Fitting a nanobody to the helical face of a bacterial periplasmic heavy metal sensor

A surface that mixes carboxylates with hydrophobic side chains poses an awkward problem: a binder must cover the greasy parts without stripping water from charges it cannot pair. This helical site on a bacterial periplasmic heavy metal sensor was such a surface, and the binder was a 115-residue nanobody. All structures and binding outcomes here were predicted, with no experiment behind them.

Target sequence: MNNRLMFSILTLCCLLQACGGFKLTDIPKSTAALELTESQKQAIQPKLQLINDIVEDYNFEKKQLETDYQVLRSGIRQRQFDRYSEGYFDPGRRRELTAFREEAQKFMRQRELFLREIEKLVEEIAAALTATQQDKLAELKMPELVIPMMLRPDDYNDFRYIPNHPLGGTNFF

Starting nanobody: QVQLQESGGGLVQAGGSLRLSCAVSGITFSSYSMYWYRQAPGKQRELVAIIFKAGSALYADSAKGRFTISRDNTKNTVYLQMDNLKPEDTAVYYCNARKGSDNYWGQGTQVTVSS

Computed backbone of the complex, before any changes:
């Protein structure tokens, strides 16, 4: 009786810890978790590699944009700290803000292209799977292109992060 | 000094083919993702294709099925094979190398597709 209770508790804990799943872009682990046949591997692994490449390129560009923003903000804070020199016009700061906004808009347009390609690739992968394998796919962590915290969708125009993105949602399939 | 030199542009009839090349020097080419853009007169520059450092490729809708991007890391060169060309493909084509904040552009090569 005690051993069955301890076994049930341990089994429940293992199931709860497995809820996070492996990342789809961790190709060795996702390939194994999906139990792909050799034919399925040949069709699917190139698509997984492309998704991974997209995510890696996005994250490198995101980090650069975040760094550029922190440099911009440090310059603004220093000028505010020098309060007694305030009241003069600084056209260099205005040009820097404009250049950053243009960089951010280009980044967000590229993100839209990447999202469409990732969604298409995941749909193509799912279409090559059996129903049982599709259930396993739903347990994997889907790729996300997280918007930088200082950016928002165009309808806000204030560069705030939006944490919920359709690609990263629970209903990806 | 980083240099990107496009070549292979020219005048071609509709339905024809061209192969663009972009020779790259002054960087560790294999660590960069390579891009092709094009710009028609009076239009914004638009993406055509990407080849990532790992060799995977991504295409804009206008290029899918007709264009093929490839790279040769031993020659530090990226290619764009353009087949079944249309007058709408007339533009200056630019290659672009990216790695994090590094962003290098070529001078462009003219492609003109006559009807």
């Amino acid at each position: 009786m005690n051993n069955r209770l301890m076994f049930s508790i341990l089994t429940l804990c293992c199931l709860l810890q497995a809820c996070g799943g492996f990342k789809l872009t961790d190709i060795p682990k996702s390939t194994a978790a999906l139990e792909l046949t050799e034919s399925q591997k040949q069709a699917i692994q190139p698509k997984l590699q492309l998704i991974n490449d997209i995510v890696e390129d996005y994250n490198f560009e995101k980090k650069q944009l975040e760094t550029d923003y922190q440099v911009l903000r440090s310059g603004i804070r220093q000028r505010q700290f020098d309060r007694y020199s305030e009241g003069y016009f600084d056209p260099g700061r205005r040009r820097e803000l404009t250049a950053f906004r243009e960089e951010a808009q280009k980044f967000m347009r590229q993100r839209e292209l990447f999202l469409r390609e990732i969604e298409k690739l995941v749909e193509e992968i799912a279409a090559a799977l059996t129903a049982t394998q599709q259930d396993k796919l739903a347990e994997l962590k889907m790729p996300e292109l997280v918007i930088p915290m200082m950016l928002r969708p165009d309808d806000y125009n204030d560069f705030r992060y939006i944490p919920n993105h359709p690609l990263g949602g629970t209903n990806f399939f | 000094q980083v240099q990107l030199q496009e070549s292979g542009g020219g005048l071609v009839q509709a339905g024809g083919s061209l192969r663009l090349s972009c020779a790259v020097s002054g960087i560790t080419f294999s660590s960069y993702s390579m891009y092709w853009y094009r710009q028609a007169p009076g239009k914004q520059r638009e993406l055509v294709a990407i080849i990532f450092k790992a060799g995977s490729a991504l295409y804009a809708d206008s290029a899918k099925g007709r264009f093929t991007i490839s790279r040769d890391n031993t020659k530090n060169t990226v290619y764009l094979q353009m087949d079944n060309l249309k007058p709408e493909d007339t533009a200056v084509y630019y290659c672009n190398a990216r790695k994090g904040s590094d962003n290098y552009w070529g001078q462009g090569t003219q492609v003109t597709v006559s009807s």

Numbering runs sequentially along each chain, not by an antibody scheme. Initially, the nanobody's CDR2 loop laid I50, F52 and L58 against a patch including target L50, I54 and F114, while framework K64 paired with target E117. Each variant was built on the best design so far, the template.

The first variant changed S to T at position 33 in CDR1 and K to R at position 53 in CDR2. The serine had grazed target D57, and the lysine target E56 and F60. Predicted affinity improved, and this became the template. T33 hydrogen-bonded to target D57, while R53 salt-bridged that carboxylate, bonded to the E56 backbone and lay against F60. Pairing D57 probably helped, though neither mutation was tested alone.

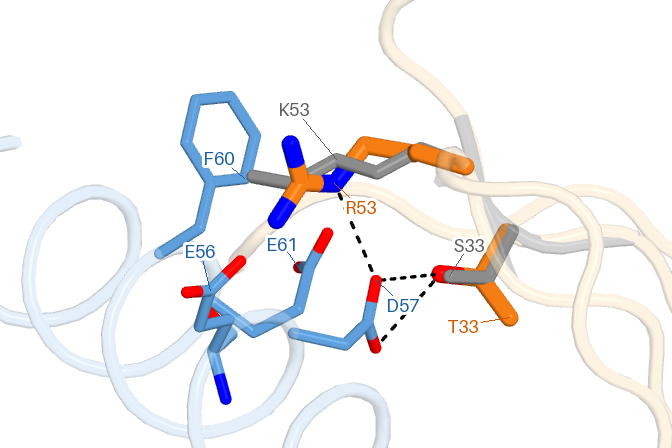
S to T at 33 and K to R at 53 near target E56, D57 and F60, with old side chains gray, new ones orange and target residues blue. Dashes in these pictures mark polar contacts in a single prediction; the description keeps to bonds found in a majority of the models.

Next, I to A at position 50, which had brushed target F114, accompanied R to K at position 53, the partner of target D57. The model suggested far worse binding and gave no reliable pose. Losing either hydrophobic bulk or the guanidinium group could have been responsible.

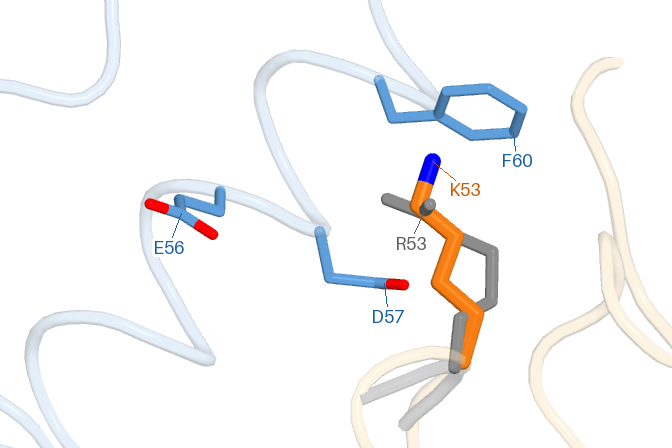
R to K at 53 near target E56, D57 and F60.

In CDR3, G to D at position 100 came with S to Y at position 101. The glycine backbone had bonded to target E61, and the serine to target D68. Computed affinity appeared far lower than the template's. The placement was uncertain, but an added carboxylate among target acids was a plausible liability.

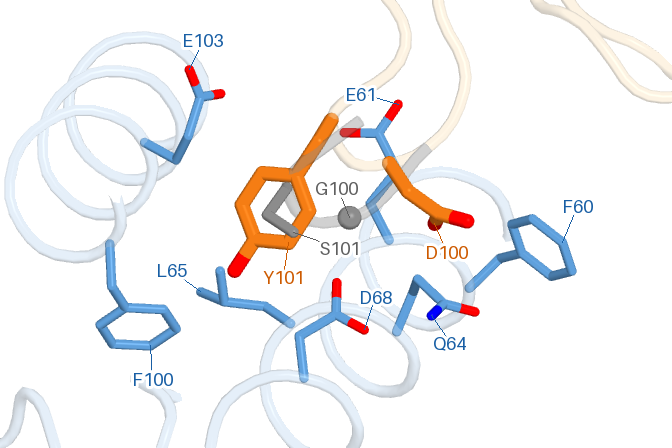
G to D at 100 and S to Y at 101 near target E61, Q64 and D68.

S to N at position 101 altered only the serine, which had rested on target D68 and E103. Set against the template, predicted binding was inferior. Asparagine merely skimmed target Q64, D68 and E103, so the lost hydrogen bonds to D68 probably mattered in this template.

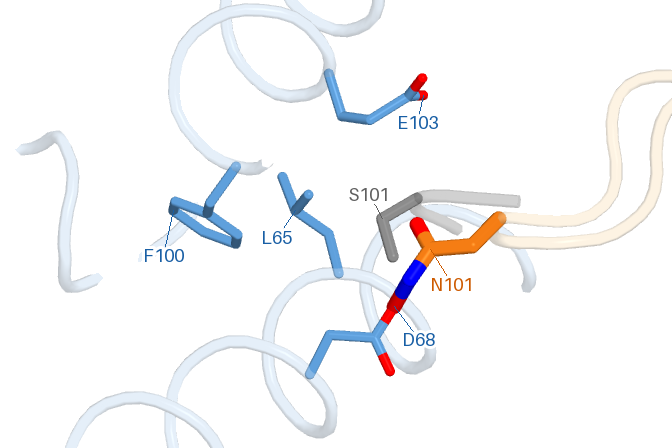
S to N at 101 near target D68 and E103.

S to D at position 56 was paired with R to Q at position 98. The CDR2 serine had hydrogen-bonded to target D53, while the CDR3 arginine hardly reached target E61 and Q110. The pair was predicted to underperform the template badly. No dependable complex emerged, perhaps partly because an acid now faced target D53.

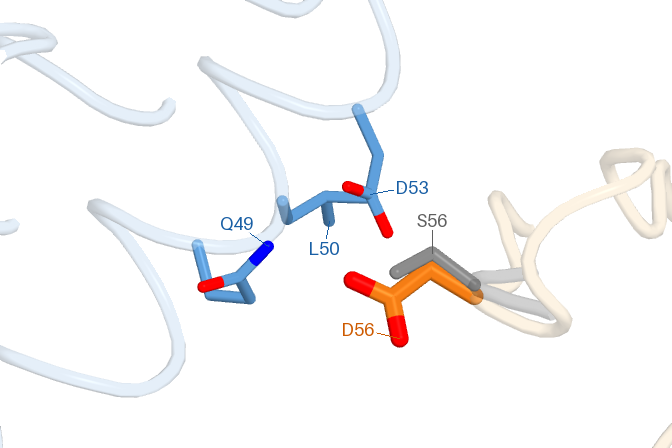
S to D at 56 near target Q49, L50 and D53.

Y to F at position 35 in CDR1 and S to G at position 101 replaced hydrogen-bond partners of target Q110 and D68, respectively. Together they were strongly unfavorable for modelled binding. Both removed a hydroxyl, but without a trustworthy pose the cause stayed unresolved.

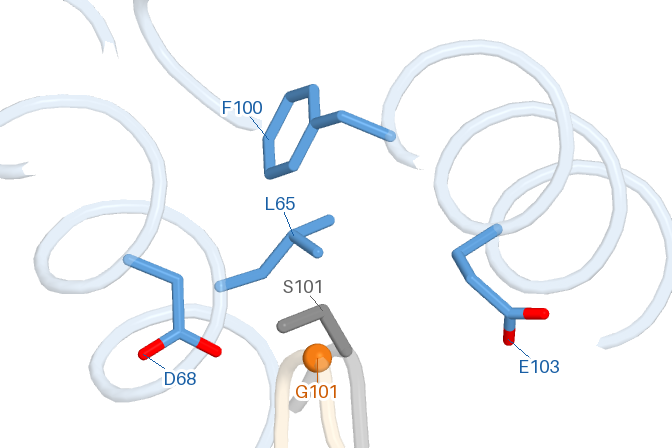
S to G at 101 near target D68 and E103.

R to P at position 98 replaced the arginine lying loosely by target E61 and Q110. Predicted affinity improved greatly, and the proline was carried forward. It only grazed target E61 and K106, although binder D61 gained a salt bridge to target K120. Proline restricts the backbone, so it may have worked by shaping CDR3.

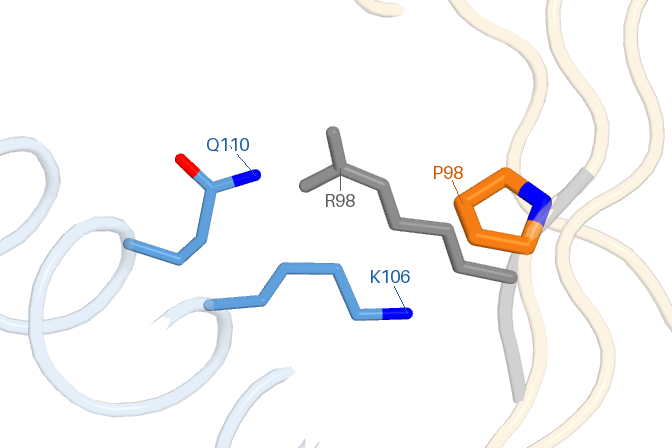
R to P at 98 near target K106 and Q110.

D to L at position 102 changed a CDR3 residue in faint contact with target K106. With leucine in place, the nanobody was expected to bind worse. The contact remained just as faint and did not explain the loss.

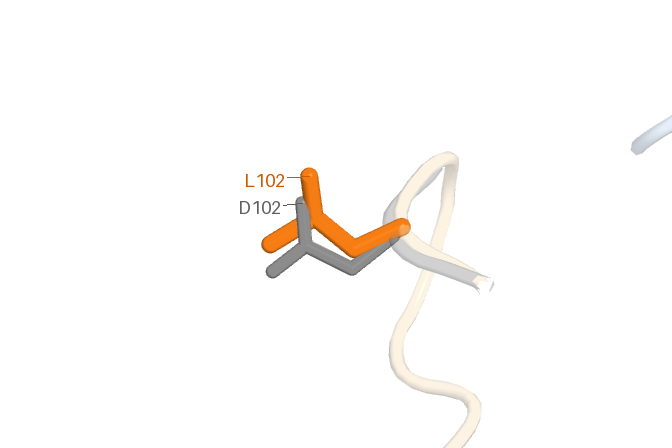
D to L at 102, with no target residue close enough to draw.

S to D at position 56 then came alone, replacing a serine that lay against target L50 and bonded to target D53. Computed affinity appeared lower. The aspartate still met D53 but lost the hydrogen bond, and charge repulsion probably outweighed a new contact between binder L47 and target L113.

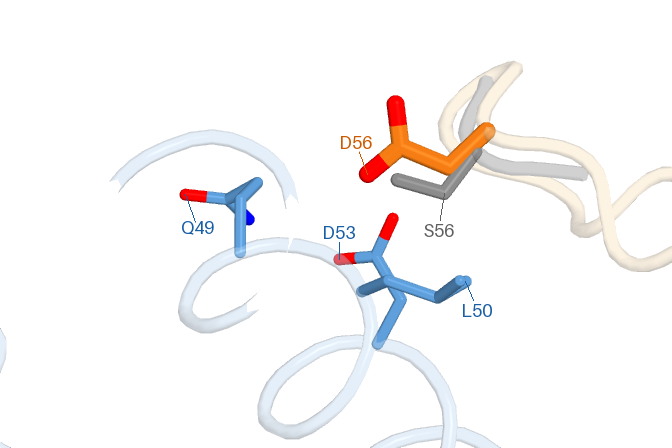
S to D at 56 beside target L50 and D53.

T to S at position 33 and R to Y at position 53 changed the hydrogen-bond and salt-bridge partners of target D57. Against the template, modelled binding proved inferior. S33 kept its bond, whereas Y53 bonded to target E56, and binder K99 left target F60. Gains elsewhere, including a bond from binder Y35 to target D57, apparently could not replace the salt bridge and packing.

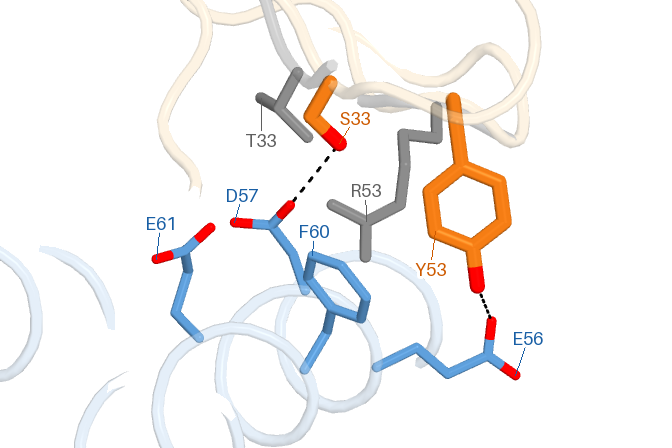
T to S at 33 and R to Y at 53 near target E56, D57 and F60.

L to A at position 58 shortened a side chain resting on target F114 and E117. With alanine there, the nanobody was predicted to fall far behind the template. Only the E117 contact survived, suggesting that leucine's reach onto hydrophobic surface mattered.

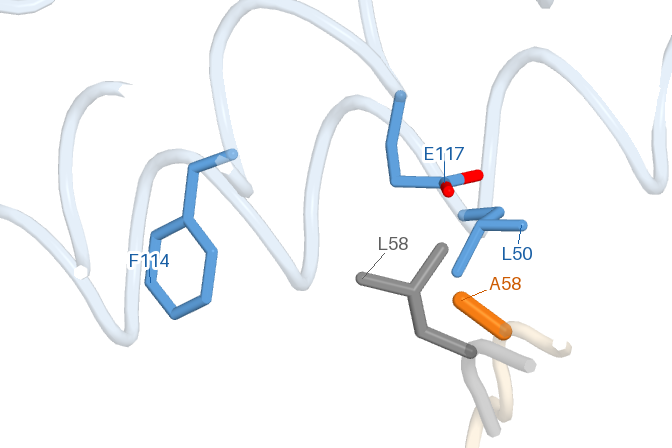
L to A at 58 near target L50, F114 and E117.

G to K at position 100 was combined with S to N at position 101. In this template, the glycine backbone bonded to target E61 and K106, while the serine only brushed target D68 and E103. The combination was highly unfavorable for predicted binding. K100 lay against target D68 without those backbone bonds, N101 scarcely reached D68, and binder K99 lost target F60. The loop's fit may have depended on glycine's conformational freedom.

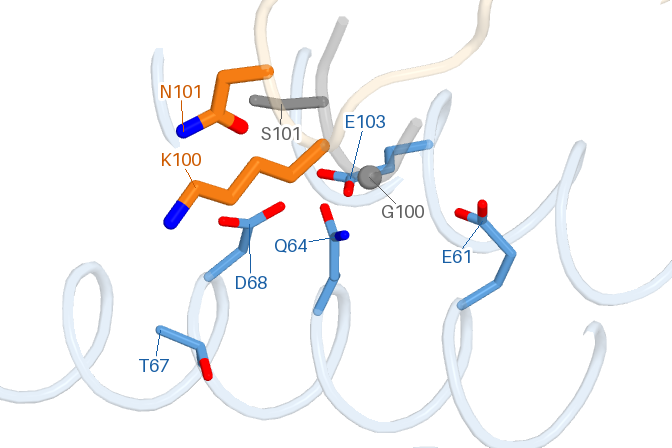
G to K at 100 and S to N at 101 near target E61, Q64 and D68.

Y to H at position 35, the partner of target Q110, came with S to I at position 101, beside target D68 and E103. Predicted affinity was roughly retained, and the template stayed. H35 barely met Q110, while I101 made a backbone bond to D68 and nestled against target F100 and E103. Other contacts formed too, but salt bridges to target D57 and K120 disappeared, so gains and losses may have cancelled.

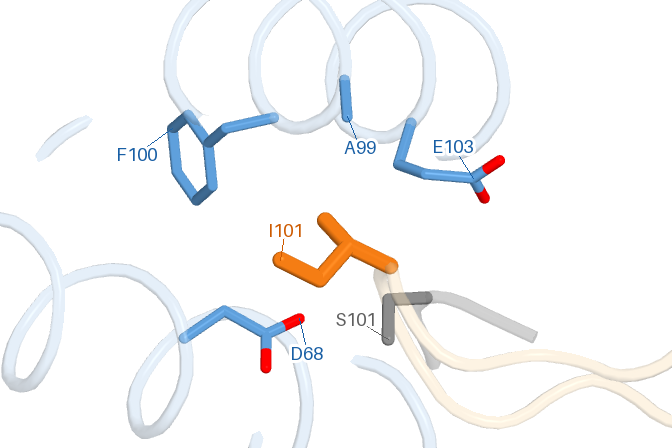
S to I at 101 near target D68, F100 and E103.

Y to H at position 35 was then made alone, again replacing the tyrosine bonded to target Q110. The model suggested much worse binding. Histidine only grazed Q110, and its smaller, more polar ring perhaps suited the spot poorly. By implication, I101 had compensated in the previous variant.

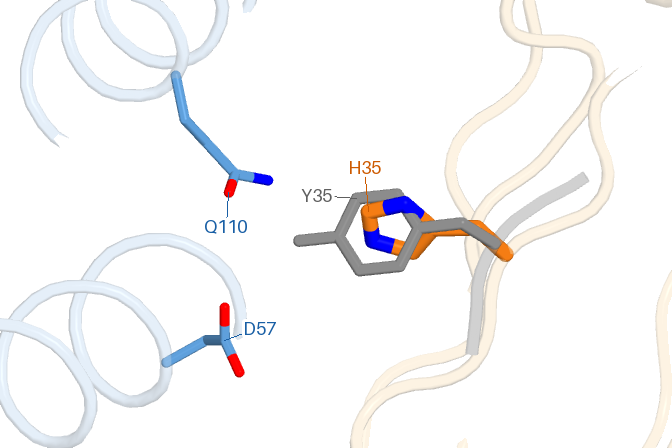
Y to H at 35 near target D57 and Q110.

S to D at position 31, a CDR1 site without steady target contact, accompanied Y to F at position 35, the partner of target Q110. Computed affinity appeared higher, and both mutations entered the template. D31 settled against target F60, F35 just brushed Q110, and binder R53 gained bonds to target E56 and D57. The hydrogen bond to Q110 thus seemed dispensable here, though neither mutation could be credited alone.

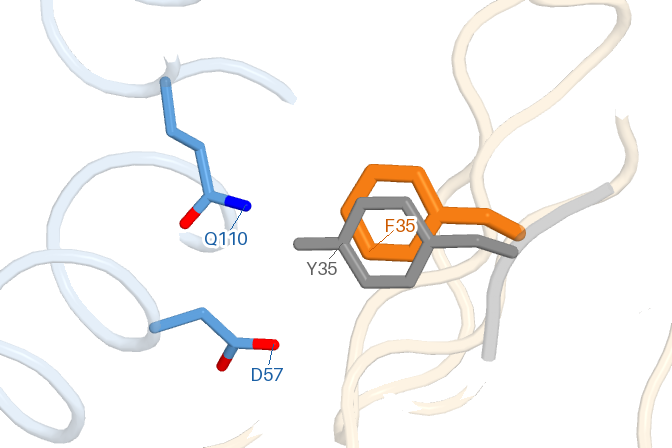
Y to F at 35 near target D57 and Q110.

F to K at position 52 replaced a ring seated among target L50, D53, I54, D57 and F114. Compared with the template, predicted binding was far inferior, with no credible pose. Despite the nearby acids, lysine probably could not substitute for broad aromatic packing.

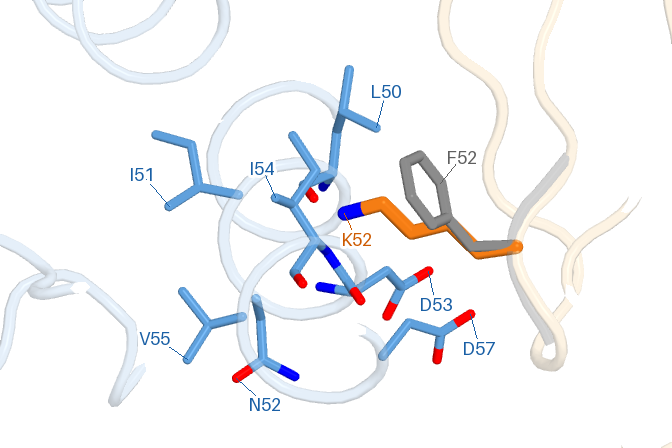
F to K at 52 near target L50, D53, I54 and D57.

R to F at position 53 came with L to Y at position 58. The arginine had engaged target E56, D57 and F60, and the leucine target L50, I54 and E117. The pair was predicted to underperform the template severely, and no clear binding mode emerged. Phenylalanine cannot form a salt bridge and tyrosine may have crowded the patch, but their effects could not be separated.

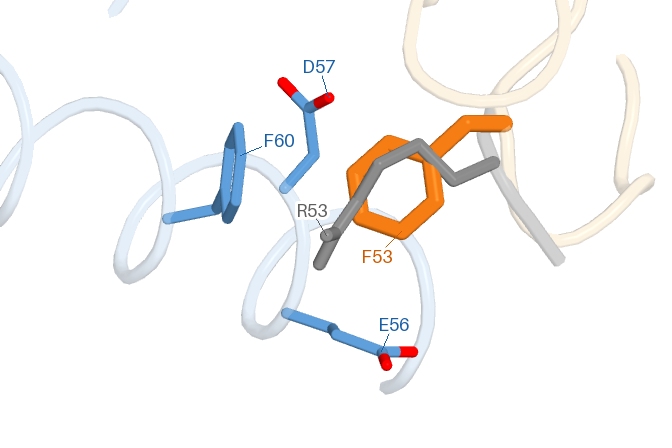
R to F at 53 near target E56, D57 and F60.

The best design carried D31, T33, F35, R53 and P98, and was predicted to bind far better than the starting nanobody.

Final sequence: QVQLQESGGGLVQAGGSLRLSCAVSGITFSDYTMFWYRQAPGKQRELVAIIFRAGSALYADSAKGRFTISRDNTKNTVYLQMDNLKPEDTAVYYCNAPKGSDNYWGQGTQVTVSS

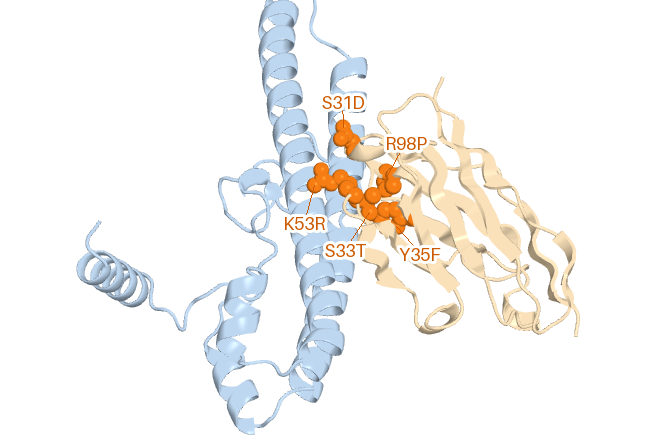
The final complex, with the target pale blue, the binder pale orange and side chains that differ from the start as orange spheres.

The predictions favored a hydrophobic center with polar partners around it. On the binder, that meant aromatic F52 and aliphatic L58 over the target's L50, I54 and F114 patch, arginine at 53 and a small hydroxyl at 33 for target D57, and neutral S56 opposite target D53. Binder D31, R53 and K99 gathered around target F60. In CDR3, the models preferred proline at 98 and kept glycine at 100, whose backbone bonded to target E61 and K106. Position 35 accommodated tyrosine or, alongside D31, phenylalanine. The predictions argued against lysine at 52, an acid at 56, a truncated side chain at 58, asparagine at 101, leucine at 102 and uncompensated histidine at 35.